# Changes to a minibinder against a cupin domain-containing protein

A phenylalanine, flanked by leucines and glutamates, marked the binding site on the target, a cupin domain-containing protein from Gammaproteobacteria. From the helix bearing this ring, the site continued along an extended loop to another leucine-rich helix. The starting binder was a helical protein of 89 residues. Nothing was measured experimentally: all structures and binding outcomes were computational predictions.

Target sequence: MSALAMTHFHPDQFLLNDYAAGSLAGAVALPIAVHLEYCSRCRAESRQLEALGAQLFEDLDPVPVADGALERLMQCLEGKTPVAPITARPAPDGLPRVLRTLVPGGLDALGWKRMGSLRATRLRFGDATREVALHHITAGGKVLEHGHSGTEITVVLNGRFSDQDGLYQQGDFLVRGPDDVHRPVAAEDSDCLCLAVLDAPIRFAGLLGRIANPFMRIHPR

Starting binder: MDFEFIIKFVEELFGEMVGKENQKQFEKHSKLLKSQTKNAEHKSPEVVIKIIRGFLKRFMSEEEADKLLEFFKTHTPEQIDEVFEEFKS

This is the structural model for those sequences.
Amino acid sequence: MSALAMTHFHPDQFLLNDYAAGSLAGAVALPIAVHLEYCSRCRAESRQLEALGAQLFEDLDPVPVADGALERLMQCLEGKTPVAPITARPAPDGLPRVLRTLVPGGLDALGWKRMGSLRATRLRFGDATREVALHHITAGGKVLEHGHSGTEITVVLNGRFSDQDGLYQQGDFLVRGPDDVHRPVAAEDSDCLCLAVLDAPIRFAGLLGRIANPFMRIHPR
Amino acid sequence: MDFEFIIKFVEELFGEMVGKENQKQFEKHSKLLKSQTKNAEHKSPEVVIKIIRGFLKRFMSEEEADKLLEFFKTHTPEQIDEVFEEFKS
């Protein structure tokens, strides 16, 4: 009856299936993993699919090991002094836990680049073809109208923004393709922070586009 | 817990533990493990552990699998490498 944190935009079924199967590139899987921290519906579906993955081993026959091998293995374990368990720590600044290793010193430790109401910082993710970045829009801020030369995946981490297609809030998962043009506007009451994954640069319209677009690049790494 | 390291470790270890005559069967299990743990660093640790446990249970008892998994949680990669080297010697 009571609403939990509700997201309205989700990865499609094919993305969730591929995520659960482990067949997605890491940079594509990352925003889905982030979404799952906010969306109980998609998290439950993913867990069901991933539980199926573990059960697939039951369809395979047990494999004999060499005589005495398990006993030797267990003996080798006994001689090692345990270290204290490392407890999981929350990500800094209230960020999703899957981003902890990408933002180790928190948001303020990152190298932000500002373009008007928008600032962005690249994360060192290790993907050769995709840029993984955080985008921050000041409250009420407007991002210049732009299109996409490839695919952009966006997950809202905090706050809200809108465009002609809707209002997007924390946890919402969006995919924009080459024909999509929009002008994001952050809500007036708070800043908006997003994770963005791009495989090609955005393109501005008009005179700004004629000047800027030849220099627009993504920065995979 | 560094799942990429642990997955590689269990593949190498159990590849050594099965006999030459069982390598083809082992390869089926190894392929399934790799496919189900792809991008493990972005999956729930609980889910990755369940997948690894499912793999281990094809070679050992449930109690033995749980003991090995607990060892991974409480020891360093260097200590884990030492187990492999001792087992091989």

Each design was made from the best one so far, called the parent, and compared with it. All changes were in the binder.

1. F55→M, F59→R and M60→N altered helix 3 and the following loop. F55 had rested on target F57, F59 on target V63 and V65, and M60 on target L70. The design was far inferior by the score. M55 and N60 kept the same partners, while R59 retained only target V65. Placing polar groups against nonpolar side chains was probably costly, though no single change could be blamed.

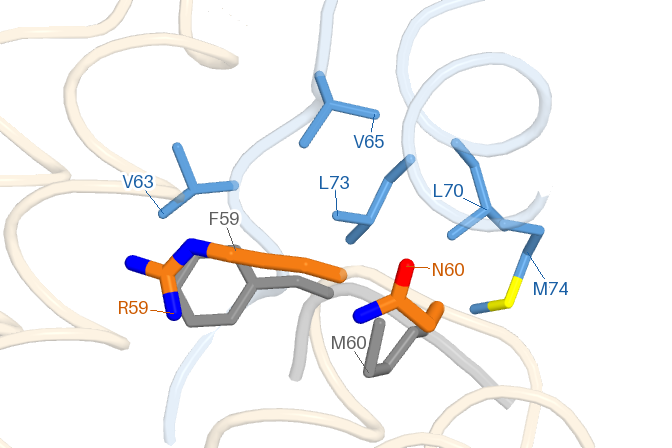
F59→R and M60→N near target V63, V65 and L70, with old side chains gray, new ones orange and target residues blue. Throughout, dashed lines are the polar contacts of just the one model drawn; a bond that most other predictions lack is treated as absent in the text.

2. G19→D replaced a loop glycine with no steady contact, and H42→L a helix 2 histidine lying against target G26, L30 and F125. By the score this design was superior, and it became the parent. D19 touched target A66. L42 kept the backbone hydrogen bond to target Y19 and exchanged target F125 for A29. Leucine may have suited this nonpolar patch better, although D19 could also have contributed.

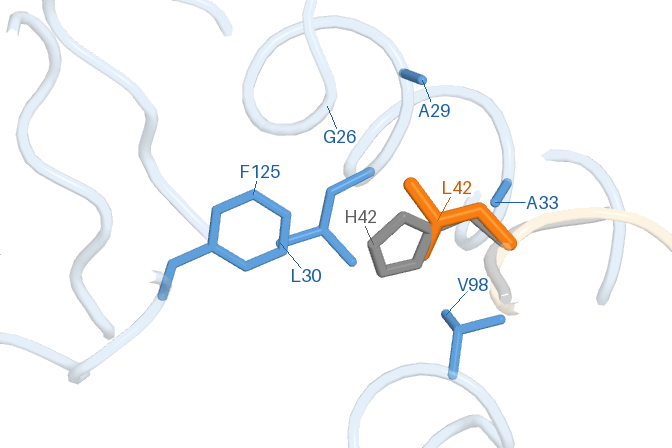
H42→L among target G26, A29, L30 and F125.

3. K50→E reversed a charge that grazed target A54, and E82→Q neutralized one lying against target K80. The design was level with the parent by the score and was set aside. E50 made no lasting contact and Q82 only brushed target K80, suggesting that both positions were peripheral.

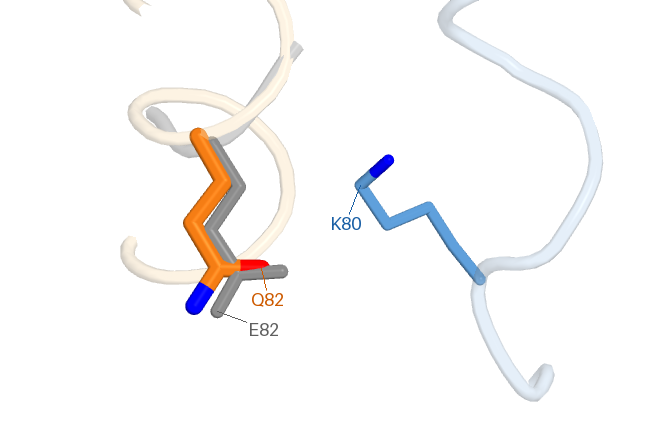
E82→Q beside target K80.

4. D19→F, Q25→F and K57→Y introduced aromatic rings. D19 had touched target A66, Q25 had touched target V63 and hydrogen-bonded to the backbone of target D61 and P62, and K57 had grazed target E58. The result was a tie by the score, so the parent stayed. F19 spread over target P64, V65 and A66, but F25 lost the hydrogen bonds and Y57 found no partner. Gains and losses may have cancelled.

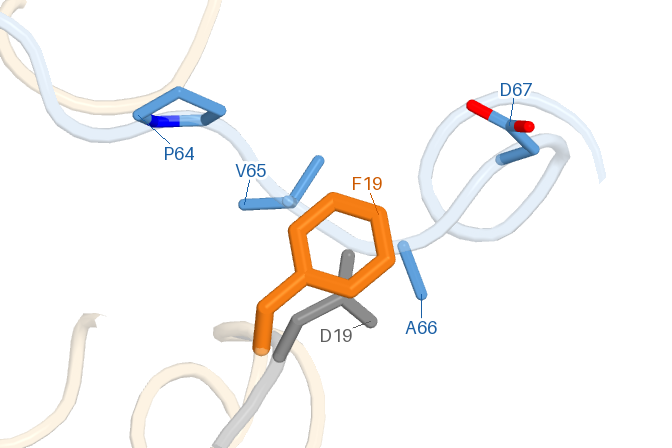
D19→F beside target P64, V65 and A66.

5. M17→F and F87→W enlarged side chains that both met target A69 and L73. M17 also reached target V65 and L70, and F87 target R72. Neither superior nor inferior by the score, the design was not kept. Both rings retained those partners, and W87 added a hydrogen bond to the backbone of target A69. The surface seemed to accept extra bulk without rewarding it.

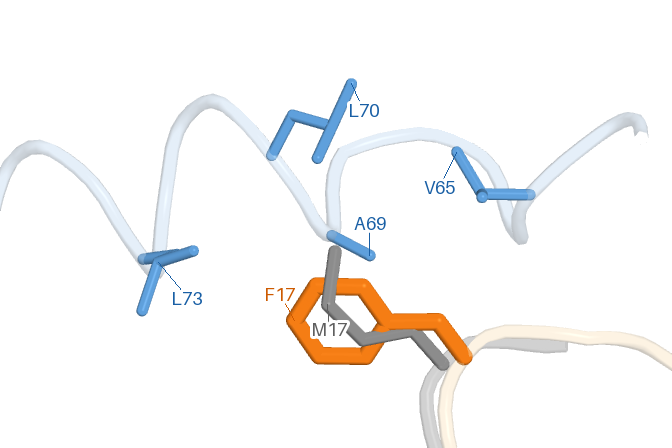
M17→F among target V65, A69, L70 and L73.

6. E64→L changed a residue resting on target M74, and E86→D shortened one that formed a salt bridge with target K80. By the score the design matched the parent, which was retained. L64 still met target M74, while D86 kept the bridge and touched target C76. Each replacement apparently did much the same job as before.

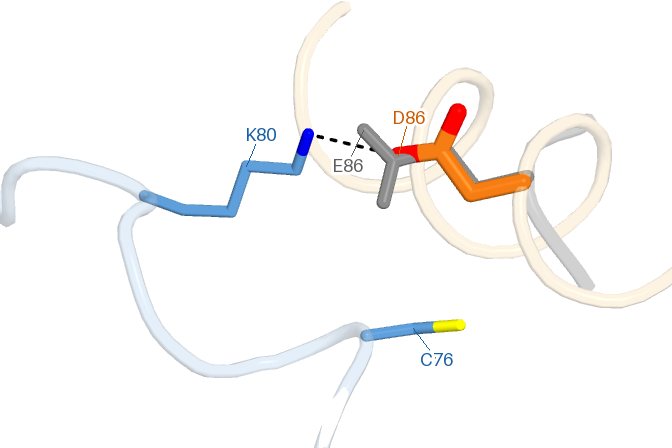
E86→D beside target C76 and K80.

7. L32→Y replaced a leucine set against target L56, F57 and L60, and K73→V a lysine that skimmed target P85 and I86. This design was equivalent by the score and went no further. Y32 hydrogen-bonded to the backbone of target G53 but left target L60, perhaps an even trade. V73 had no steady contact.

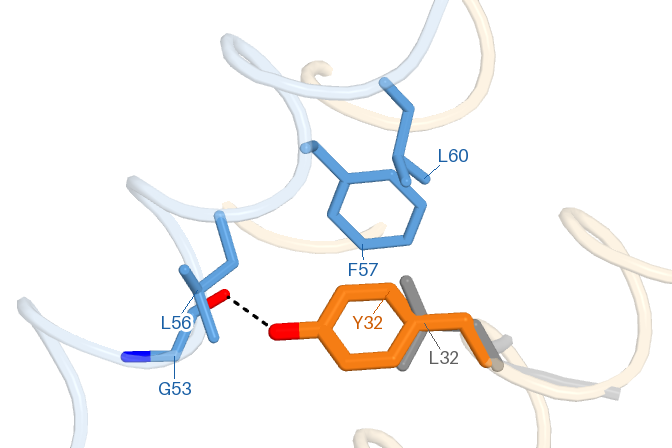
L32→Y among target G53, L56, F57 and L60.

8. N22→G, K43→R and I51→Y came together. N22 had grazed target V63 and P64, K43 had a salt bridge to target E50 and a backbone hydrogen bond to target R97, and I51 had lain on target A54 and F57. Superior by the score, the design became the parent. R43 kept its bonds, packed against target Y19 and A20, and hydrogen-bonded to the latter's backbone. From helix 3, Y51 added target G53 and a hydrogen bond to the backbone of target E50. Both larger side chains plausibly helped by combining packing with polar contacts, but their effects were not separated.

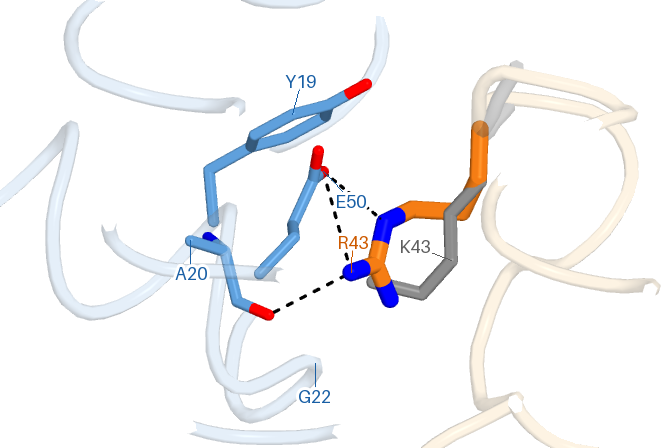
K43→R near target Y19, A20 and E50.

9. L68→F and F71→N changed helix 4, where both residues had touched target L77 and F71 also target K80. The design proved inferior by the score. F68 reached target L73 and M74 as well, while N71 lost target K80. Removing a ring from this nonpolar surface, or crowding at position 68, may have outweighed the added contacts.

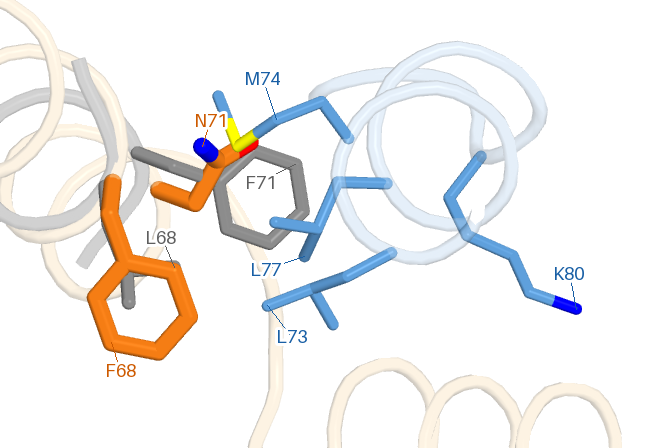
L68→F and F71→N facing target L73, M74, L77 and K80.

10. H29→Y replaced a histidine that lay on target L60 and V63 and hydrogen-bonded to the backbone of target D61. F87→I removed the ring against target A69, R72 and L73. The outcome was comparable by the score, leaving the parent in place. Y29 reproduced the histidine's contacts and I87 lost only target A69, which probably explained the tolerance.

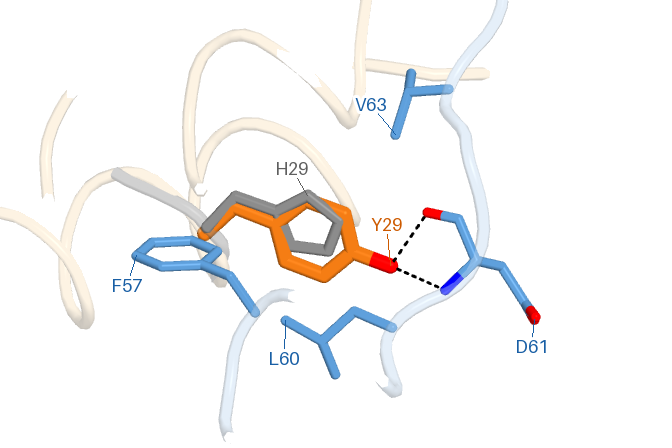
H29→Y beside target L60, D61 and V63.

11. L32→V, H75→D and E86→W were combined. L32 had covered target L56, F57 and L60. H75 had rested on target K80 and P82 and hydrogen-bonded to that lysine's backbone, while E86 paired with its charge. By the score, the design was far inferior. V32 lost target L56, and W86 traded the salt bridge for contact with target R72 and C76. D75 hardly reached the target, and binder T74 and Q79 lost their hydrogen bonds to the target backbone. Loosening around the binder's loop was a plausible cause, though not an isolated one.

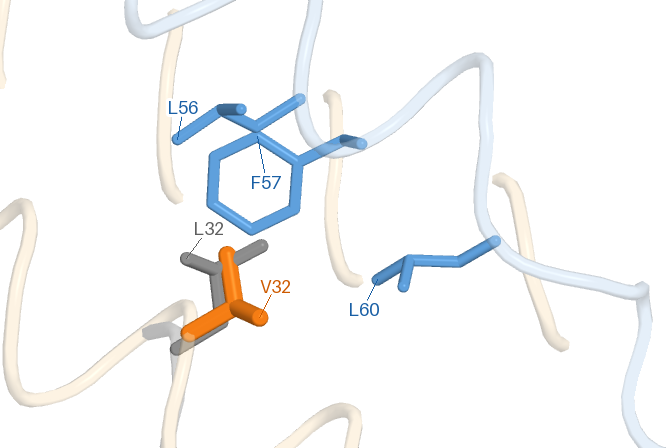
L32→V facing target L56, F57 and L60.

12. R43→L replaced the arginine that met target Y19, A20 and E50, and Y51→R the ring over target G53, A54 and F57. The pair was inferior to the parent by the score. L43 lost target A20 and the salt bridge. R51 hydrogen-bonded to the backbone of target A20 and E50 but left target F57. The relocated arginine apparently could not make up for the lost bridge or aromatic packing.

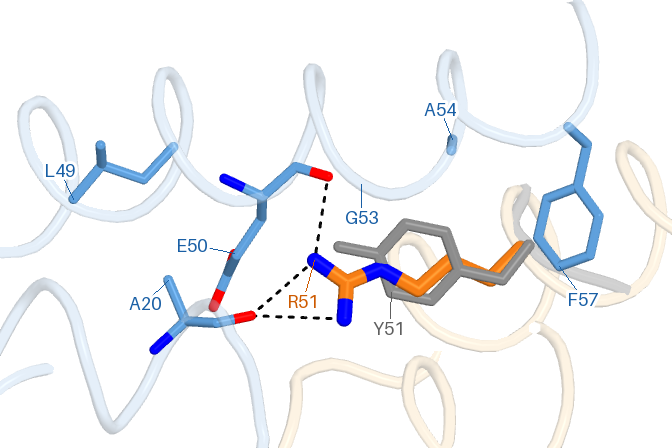
Y51→R among target A20, E50, A54 and F57.

13. V18→L altered a loop residue on target V63. R58→L removed a helix 3 arginine that formed a salt bridge with target E58 and hydrogen bonds to the backbone of target F57 and L60. The design came out inferior by the score. L18 shifted to target V65. L58 kept its packing on target L60 and its backbone pairing with target V63, but lost the side-chain bonds, which was the likeliest cost.

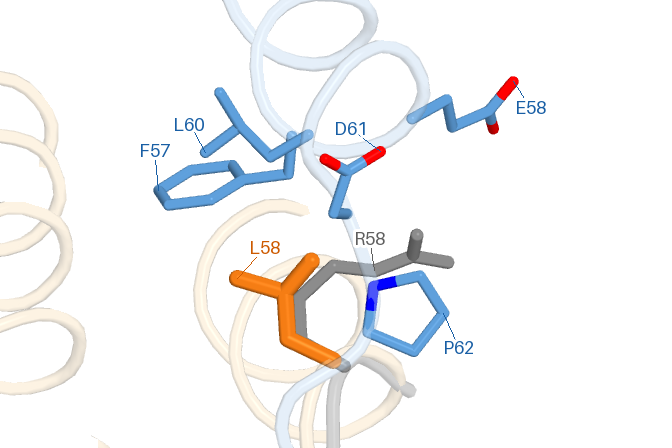
R58→L near target F57, E58 and L60.

14. Y51→F removed the hydroxyl near the backbone of target E50, and R58→K replaced the arginine bonded to target F57, E58 and L60. By the score the design was on a par with the parent, which remained. F51 kept the ring's packing without the hydrogen bond. K58 still bonded to the target backbone but lacked the salt bridge. The ring and the bonds from position 58 to the backbone therefore seemed more important than the hydroxyl or the bridge.

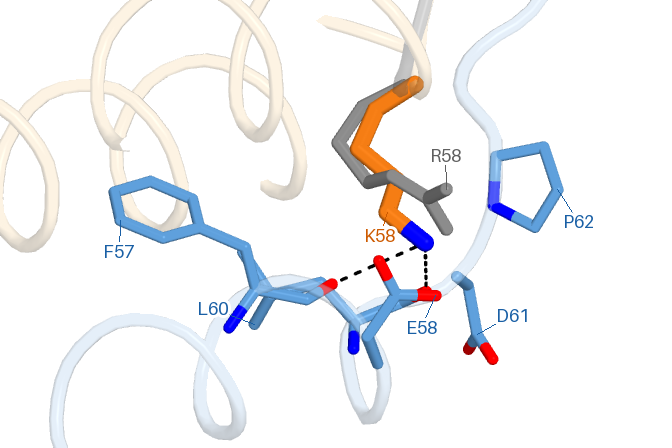
R58→K near target F57, E58, L60 and P62.

15. L13→R changed a helix 1 leucine on target L73, and E82→A a glutamate just reaching target K80. The design was about equal by the score and was not adopted. Neither new residue held a contact. Binder F84 now met target L73, possibly compensating for the leucine.

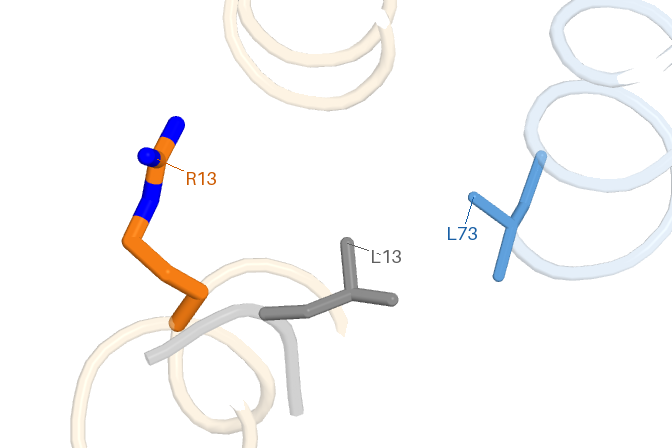
L13→R beside target L73.

16. V47→E replaced a valine against target E50, and L68→W a leucine against target L77. The result was inferior by the score. E47 put a negative charge close to that of target E50, and W68 spread over target L73, M74 and L77. Repulsion was a likely penalty, although a ring at position 68 may also have hurt, as suspected in design 9.

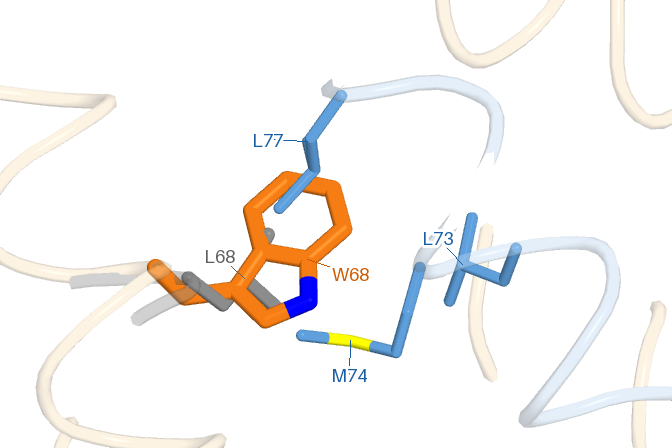
L68→W facing target L73, M74 and L77.

17. V18→I, K28→E and E41→V were made together. V18 had rested on target V63, K28 had grazed target L60, and E41 had skimmed target R97 and V98. The design tied by the score, and the parent was kept. I18 added target V65, E28 had no steady contact, and V41 remained marginal. These positions appeared to tolerate modest changes.

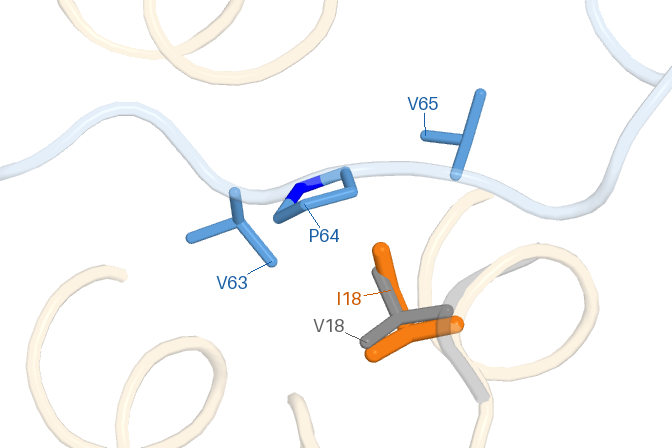
V18→I beside target V63, P64 and V65.

18. Q36→L and E41→M changed helix 2, where Q36 had touched target F57 and E41 had brushed target R97 and V98. This design was superior by the score, and both changes were kept. L36 packed against target G53 and F57, while M41 had no steady contact. Nearby, binder S35 and N39 gained hydrogen bonds to target A21 and Y19, respectively, as binder L42 let go of target Y19, G26 and L30. A nonpolar neighbor for the target's ring probably helped, but M41 or the rearranged contacts could have shared the credit.

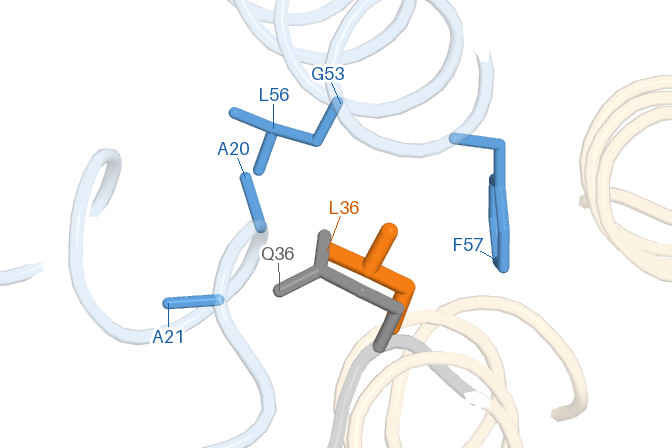
Q36→L near target A21, G53 and F57.

Design 18 was the best overall and far superior to the start by the score, with a confidently predicted interface. It carried G19→D, N22→G, Q36→L, E41→M, H42→L, K43→R and I51→Y. In its model, binder R43 lay against target A33 and L36, so the salt bridge seen earlier was not a fixed feature.

Final binder: MDFEFIIKFVEELFGEMVDKEGQKQFEKHSKLLKSLTKNAMLRSPEVVIKYIRGFLKRFMSEEEADKLLEFFKTHTPEQIDEVFEEFKS

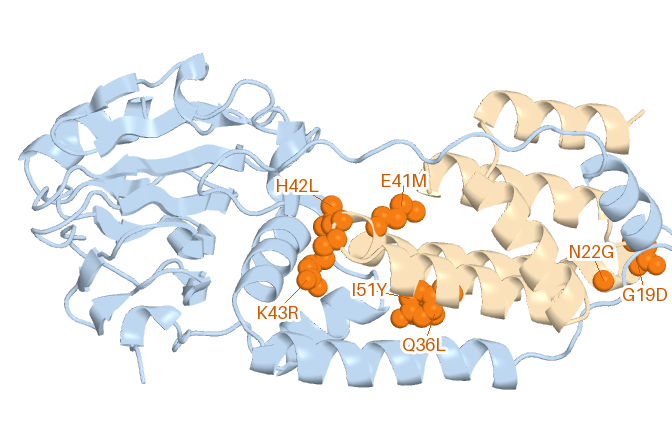
The final complex, with the target pale blue, the binder pale orange and side chains that differ from the start as orange spheres.

## What the predictions favored

The predictions favored nonpolar packing around target F57, supplied by leucines at binder positions 32, 33 and 36 and aromatic rings at 51 and 55. Tyrosine and phenylalanine both served at 51. Near target A29 and A33, the favored designs carried leucine at binder position 42 and arginine at 43.

Along the target's extended loop, they favored side chains able to hydrogen-bond to exposed backbone: arginine or lysine at binder position 58, and histidine or tyrosine at 29. Hydrophobic binder residues M17, F59, M60, L68 and F71 covered the target from V63 to L77. Binder H75 and its neighbors held target K80 to V83, alongside an acidic residue at binder position 86.

Because changes came in groups, the features to avoid were inferences. They included polar replacements at binder positions 59, 60 and 71, large rings at 68, and an acid at 47 facing target E50. Designs also fared poorly when they lost the ring at 51, the hydrogen-bond donor at 58 or the loop contacts around 75. Extra contacts alone did not reliably improve predicted binding.